Student: The target is a lytic transglycosylase domain-containing protein from Pseudomonadota.

Target sequence: MIGLDMMMACAPNVAPATIEKVIQVESGGNPLALNVNVKWVIERDEKGNPIMVTAADGQTKPKRRKVVFKSPIAIKTAQDAVTVAYMAIDAGHSVDMGYMQVNSTNLKSLGYTVEDMFDTCKNLAAGARVLTAFYSNALPKYPNEQAALRAALSAYNTGDFNKGFLNGYLARYGVGQQVAVSVPALALLQS

Starting minibinder: LEFIRELLELAVDSDNPDEYVVRLVVGLRELGLSSREIARIGQRFIEAVERERARRRRRRRRRRR

A model of the two together, with the target as the first chain:
């Protein structure tokens, strides 16, 4: 699907085998993949006050309702994907976009648009930058590069170095081979 | 635009209002609007349809007095 030349040109700081694995896990190789994340809203009474409930731990917390976005059109083209993504964002949802499922809340800091996330090269570049940032942050906190890479993958999915192990995300990566590179790049994930 | 108003009236009465969102998107593309502009108009269209349907539900409840 995506060639080695594309991965090396667009995401040079991440080993191609790692990029391929992330694409497999995130989008199954679908360049038009769009996931609209649910949002949670506080339920309110007639006066506008939060409705409160007692949680299992005994604490009183606001009652929340899950809101799921229903796409009004099927996605057959990149134009469709961009249109649905903007509709979902306007409705208050974040979205995960394209090959590497880059989240819309990262776009401003990355300097990309929604449209860019359905361009193969720009999507790979964006996803690699997000992963590299998590990896750099994990390196001083973990005993070796493989532990830091696994933590970075956890954060790629959850924003947290640990939650991706608990929710089954990391299990989807299985075993891999480490590929040594002469430039700073993320090694292939190993178990 | 006049066709947007016509689509809105049809969507409010329809069992399948998504059909009219598809027609709206196609028409706006033919007019040359960007995907961002189309999404903005589309979301407002969906909201307007739902707002009018909610008004109709409230009117039916008043008729039971």
């Amino acid at each position: 699907m995506i060639g080695l030349d594309m991965m090396m040109a667009c995401a040079p700081n991440v080993a191609p085998a790692t990029i391929e694995k992330v694409i497999q896990v995130e989008s199954g190789g679908n360049p038009l993949a769009l996931n609209v994340n649910v949002k949670w809203v506080i339920e309110r009474d007639e006066k506008g006050n939060p409705i409160m409930v007692t949680a299992a731990d005994g604490q009183t917390k606001p009652k929340r309702r899950k809101v799921v976005f229903k796409s009004p059109i099927a996605i057959k083209t990149a134009q469709d994907a961009v249109t649905v993504a903007y509709m979902a964002i306007d409705a208050g949802h974040s979205v995960d976009m394209g090959y590497m499922q880059v989240n819309s809340t990262n776009l401003k800091s990355l300097g990309y648009t929604v449209e860019d996330m359905f361009d193969t090269c720009k999507n790979l570049a964006a996803g690699a930058r997000v992963l590299t940032a998590f990896y750099s942050n994990a390196l001083p906190k973990y005993p070796n590069e493989q532990a830091a890479l696994r933590a970075a993958l956890s954060a790629y999915n959850t924003g947290d170095f640990n939650k991706g192990f608990l929710n089954g995300y990391l299990a989807r990566y299985g075993v891999g081979q480490q590929v040594a590179v002469s430039v700073p790049a993320l090694a292939l994930l190993q178990s | 635009l006049e066709f947007i108003r016509e689509l809105l009236e049809l969507a409010v009465d329809s069992d399948n209002p998504d059909e009219y969102v598809v027609r709206l998107v196609v028409g706006l593309r033919e007019l040359g609007l960007s995907s961002r502009e189309i999404a903005r108009i589309g979301q407002r269209f969906i909201e307007a349809v739902e707002r009018e349907r909610a008004r109709r539900r409230r009117r039916r409840r008043r008729r039971r007095r």

Tutor: Every structure and effect here comes from computational prediction, with no measurement of binding behind it.

Student: I'm curious whether D18L is predicted to hold the target more firmly than the parent, meaning the best design so far, here the starting one.

Tutor: No, less firmly. Asp18, in the binder's second helix, forms a salt bridge with the target's Lys70 and rests against Pro72 in a target loop. Leucine could still offer a nonpolar surface to the proline, but it cannot pair with lysine, which may explain the loss. The candidate has no reliable placement on the target, so its new contacts are unknown.

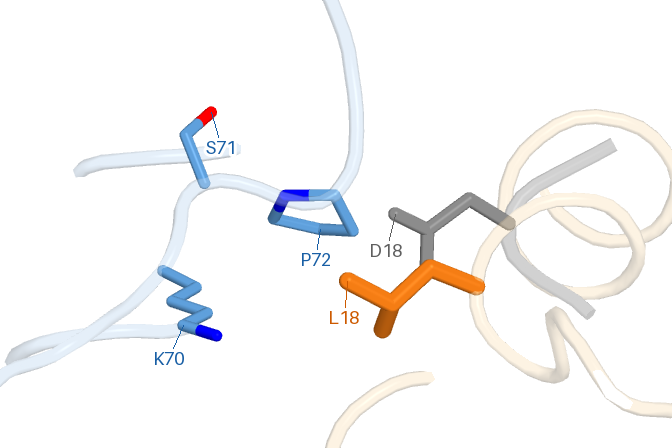
D18L beside the target's Lys70, Ser71 and Pro72, with the old side chain gray, the new one orange and target residues blue. The close-ups each come from a single predicted structure, whose polar contacts are dashed; a bond that most other predictions lack is treated as absent in the text.

Student: Does D18E+A39R weaken or strengthen predicted binding?

Tutor: It weakens it greatly, leaving the binding geometry uncertain. Glutamate keeps the charge at binder position 18 but reaches farther. Ala39, in the binder's third helix, lies against Tyr86 and Met87 on a target helix, where a long, charged arginine probably has little room. With both changes made together, neither can take the blame alone.

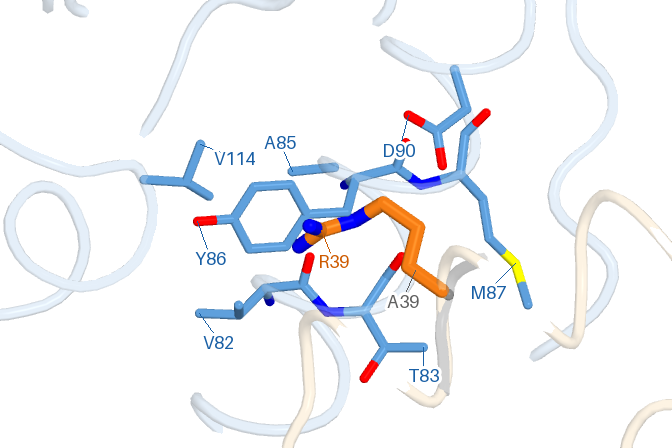
A39R laid onto the parent's pose, near target residues including Thr83, Tyr86, Met87 and Asp90.

Student: Is modelled binding preserved, improved or reduced following V21A+I46V?

Tutor: Reduced, by a wide margin. The binder's Val21 and Ile46 meet the target's Pro72 from the second and third helices respectively. Both changes remove carbon, so they may thin the nonpolar cover around that ring too far. That is an inference, since this candidate settles into no dependable arrangement.

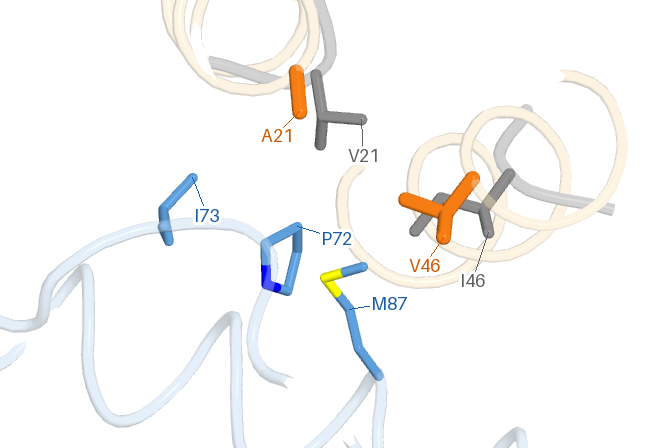
V21A+I46V with the target's Pro72, Ile73 and Met87.

Student: Can R36V+R40A out-bind the parent in the predictions?

Tutor: No, it falls far short. On the binder's third helix, Arg36 lies along the target's Tyr86, while Arg40 only grazes the target's Asp90. The changes remove long, positive side chains from beside an aromatic ring and an acid, both natural partners for arginine. Either loss could matter, and the modelled complex is too uncertain to tell them apart.

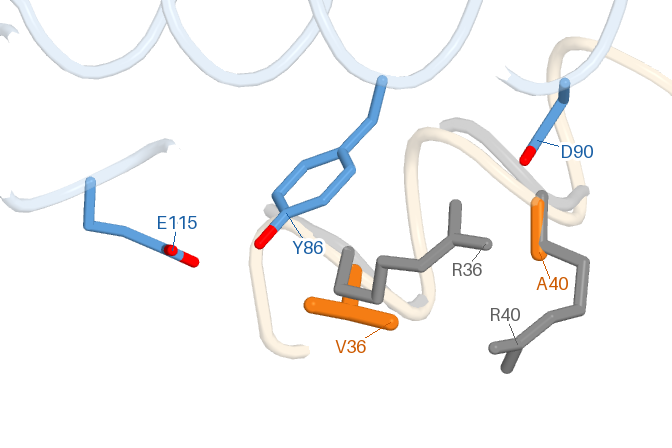
R36V+R40A laid onto the parent's pose, with the target's Tyr86, Asp90 and Glu115.

Student: Is R29Q+R36Q expected to increase affinity?

Tutor: No, a large decrease is expected. Arg29, in the binder's second helix, forms a salt bridge with the target's Asp80 and hydrogen bonds to Thr83 and the backbone of Gln79, which it also leans against. Glutamine can make hydrogen bonds but is shorter and uncharged. Disrupting that network is a plausible cause, although the binder's Arg36 is replaced too and no trustworthy pose emerges.

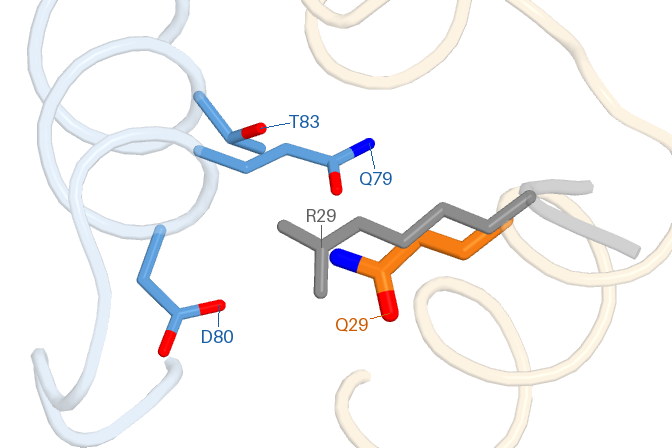
R29Q with the target's Gln79, Asp80 and Thr83.

Student: True or false: compared with the parent, D18E+R36M changes predicted binding very little.

Tutor: False; it deteriorates. In the parent, Asp18 pairs with the target's Lys70 and Arg36 lies on its Tyr86. Glutamate preserves the charge of the former and methionine much of the length of the latter, yet the candidate cannot be placed with confidence. Exact reach at 18 or charge at 36 may matter. The starting design remains the parent.

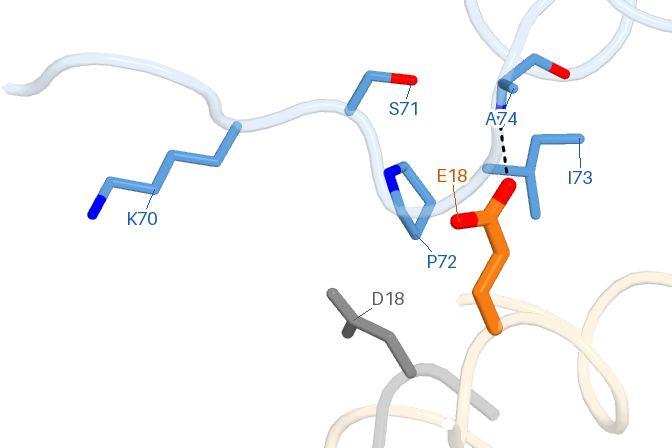
D18E with target residues including Lys70, Pro72 and Ile73.

Student: I'd like to know whether A39G leaves the target more firmly bound in the model.

Tutor: Yes, far more firmly. The binder's Ala39 presses on the target's Tyr86 and Met87, whereas glycine only brushes them and Thr83. New contacts appear elsewhere: the binder's Val25 meets Thr83, and its Gln43 meets Asp90 and Ala91. Glycine usually costs a helix some stability, but removing the methyl group seems to let the surfaces settle closer. That would also fit the poor showing of the candidate with arginine here. A39G is carried forward as the new parent.

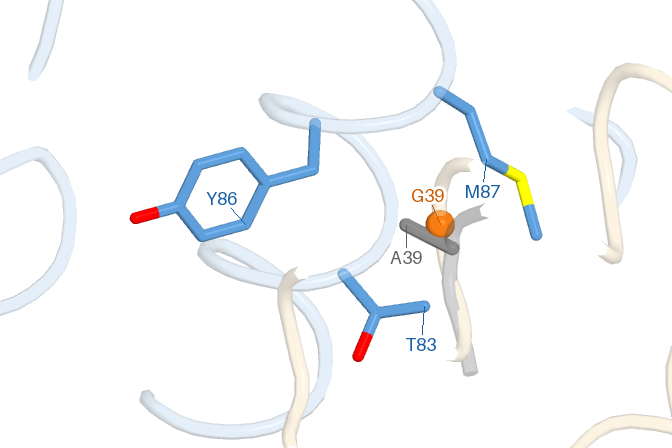
A39G with the target's Thr83, Tyr86 and Met87.

Student: Does D18V+V25M strengthen or weaken binding, as computed?

Tutor: It weakens it sharply. Binder Val18 loses the salt bridge to the target's Lys70 and hardly reaches Pro72. In the same helix, Met25 lies against the target's Met87, where Val25 lay against Thr83. The binder's Arg29 loses its bridge to Asp80, and its Val22 leaves Ile73. Arg40 gains a bridge to the target's Asp90, and Arg29 a hydrogen bond to Gln79, but these apparently do not compensate. The longer methionine may shift the helix, though its effect is not isolated.

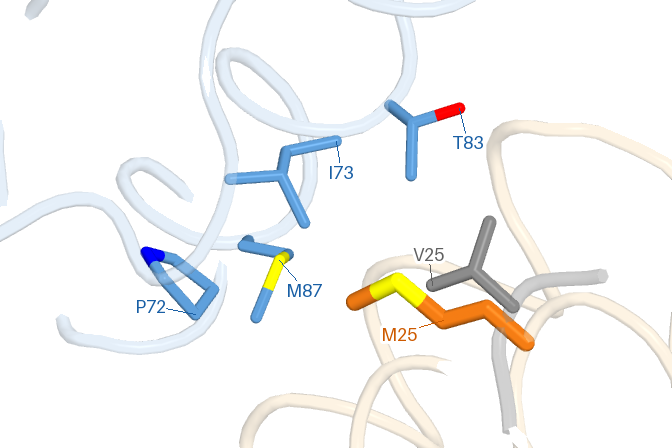
V25M with the target's Pro72, Ile73, Thr83 and Met87.

Student: Following S35D, is predicted binding preserved, improved or reduced?

Tutor: Preserved. Ser35, in the binder's third helix, sits against the target's Val82. Aspartate keeps that contact, reaches Tyr86 and Gln79, and hydrogen bonds to the latter, but it also brings negative charge near the target's Glu115. Attraction and repulsion may roughly cancel. Meanwhile, the binder's Val25 takes over from Val22 against the target's Ile73. The parent keeps serine.

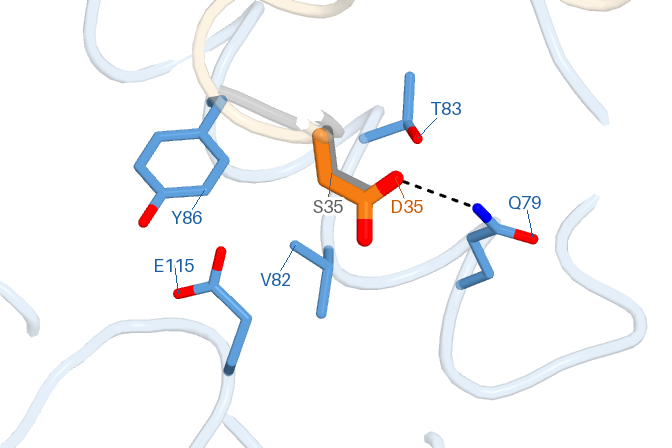
S35D with the target's Gln79, Val82, Thr83, Tyr86 and Glu115.

Student: Is I38M+I46D predicted to out-bind the parent?

Tutor: No, it falls well behind and has no convincing docked position. Both residues belong to the binder's third helix, where Ile38 just skims the target's Thr83 and Ile46 covers Pro72. Aspartate would put a charge against a nonpolar ring that offers nothing to replace its surrounding water. That seems the likelier problem, but methionine may contribute.

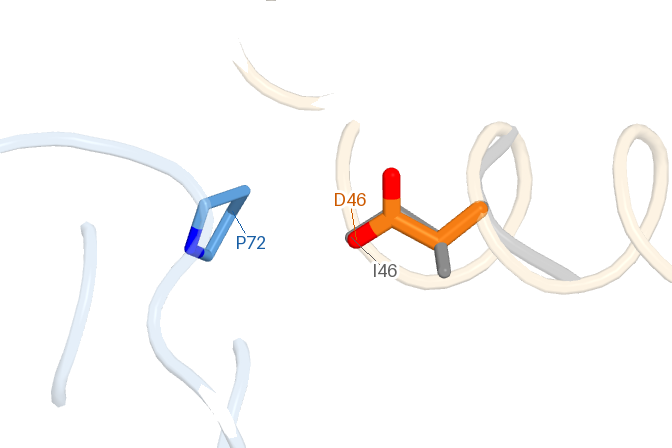
I46D laid onto the parent's pose, beside the target's Pro72.

Student: Should we expect V25H+Q43Y to increase affinity?

Tutor: No, a steep drop is expected. The binder's Val25 fits against the target's Thr83, and its Gln43 lies across Met87, Asp90 and Ala91. Both changes put bulkier, rigid rings where the surfaces already meet. Crowding is a reasonable guess, although the prediction is too unsure of the pose to show it.

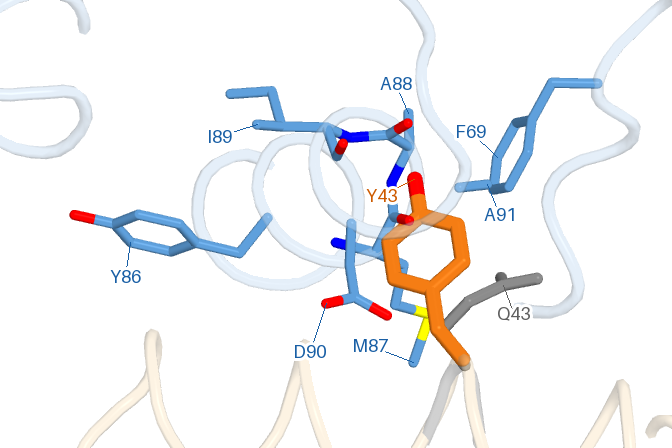
Q43Y laid onto the parent's pose, with target residues including Phe69, Met87, Asp90 and Ala91.

Student: True or false: R36N makes little difference to modelled binding.

Tutor: False; it gets worse. Binder Asn36 still touches the target's Tyr86, as Arg36 does, so the contacts alone do not explain the decline. Arginine's length and positive charge may together suit the aromatic ring better. This fits the earlier candidates with valine, glutamine or methionine here, though each of those carries another change.

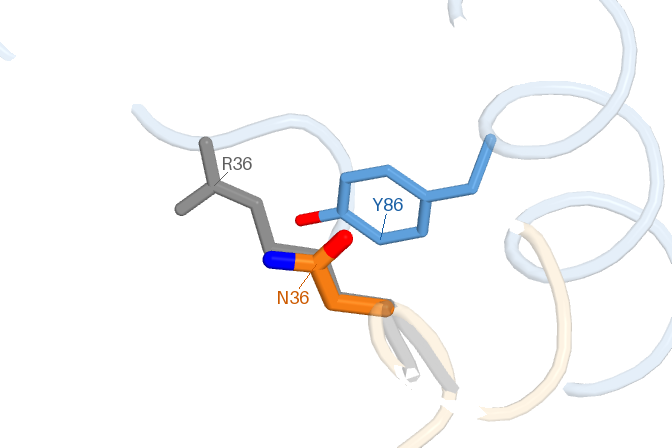
R36N beside the target's Tyr86.

Student: I wonder whether R40K+I46V gives a firmer predicted hold than the parent.

Tutor: Yes, a firmer one. Binder Lys40 stays positive and, like Arg40, only grazes the target's Asp90. Val46 makes light contact with the target's Pro72 and Met87, where Ile46 rested fully on Pro72, and the binder's Val22 loses contact with Ile73. These contacts give no clear reason for the gain, and neither change can claim it alone. I46V fares badly alongside V21A in the starting design, so its setting seems to matter. The parent now carries A39G+R40K+I46V.

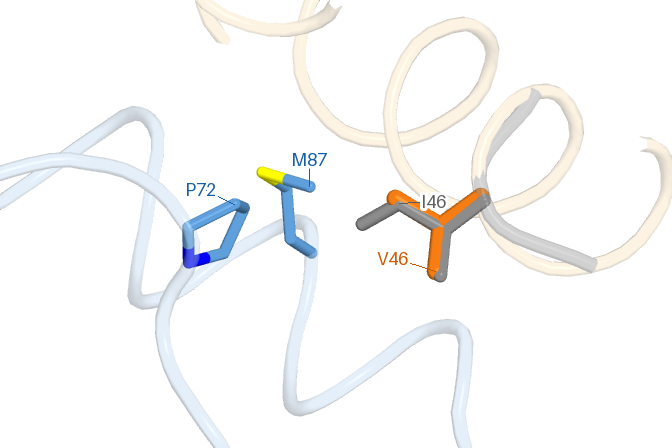
I46V with the target's Pro72 and Met87.

Student: On this parent, does S35D weaken or strengthen predicted binding?

Tutor: It weakens it severely. The binder's Ser35 still rests on the target's Val82, but with aspartate there the complex is no longer well defined. The same change is neutral before R40K+I46V. Perhaps the altered fit leaves less freedom to offset repulsion from the target's Glu115, though no contacts confirm this. Tolerance in one parent need not transfer to another.

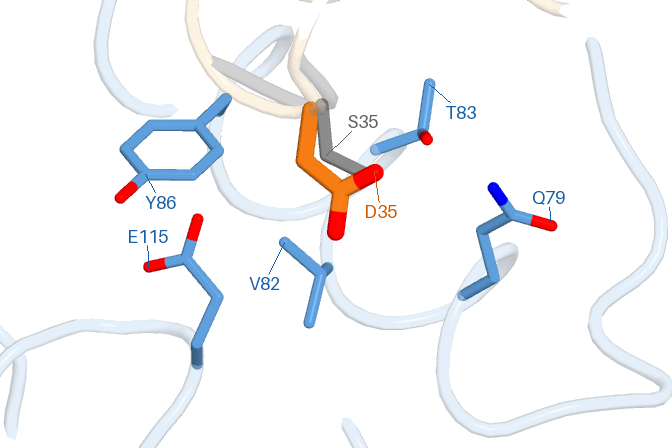
S35D laid onto the parent's pose, with the target's Gln79, Val82, Thr83, Tyr86 and Glu115.

Student: Is computed binding preserved, improved or reduced by R60G?

Tutor: Preserved. Position 60 lies in the arginine-rich end of the binder's third helix, and neither arginine nor glycine keeps steady contact with the target, which probably explains the tie. The parent stays as it is.

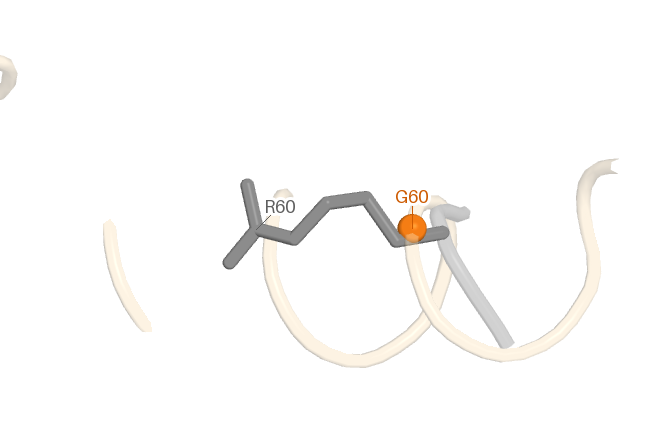
R60G, with no target residue close enough to be drawn.

Student: Which design comes out best overall?

Tutor: The one carrying A39G+R40K+I46V, which has a confidently modelled interface and is predicted to bind far better than the start.

Its sequence: LEFIRELLELAVDSDNPDEYVVRLVVGLRELGLSSREIGKIGQRFVEAVERERARRRRRRRRRRR

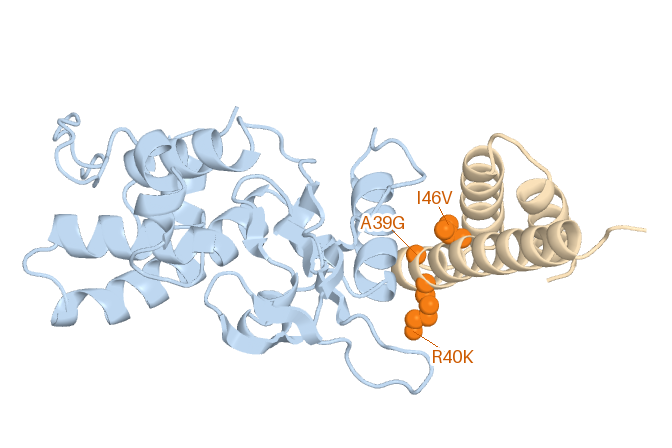
The whole final complex, with the target pale blue, the binder pale orange and side chains that differ from the start shown as orange spheres.

Student: What does this target want from a binder?

Tutor: The predictions favor a close fit against its helical surface from Gln79 to Ala91, with nonpolar cover for the loop at Pro72 and Ile73. On the binder's second helix, that means compact valines at 21 and 25, and Arg29 to engage the target's Gln79, Asp80 and Thr83. They also favor Asp18 beside Pro72, although its bridge to Lys70 is not evident in the final model.

On the third helix, the clearest preferences are glycine at 39, probably to make room, and arginine at 36 against the target's Tyr86. Small, neutral Ser35 suits Val82, and flexible Gln43 spans Met87, Asp90 and Ala91. The binder's Arg44 forms a salt bridge with Asp90 in the final model, while its Glu47 sits near that same acid, a possible repulsion left untested. Lys40 and Val46 are favored as a pair.

The predictions argue against acid at binder position 35, near the target's Glu115. Less certainly, since these changes come paired with others, they disfavor bulk at 25, 39 and 43, shrinking Val21, removing the charge at 29, and placing a charge at 46 against Pro72.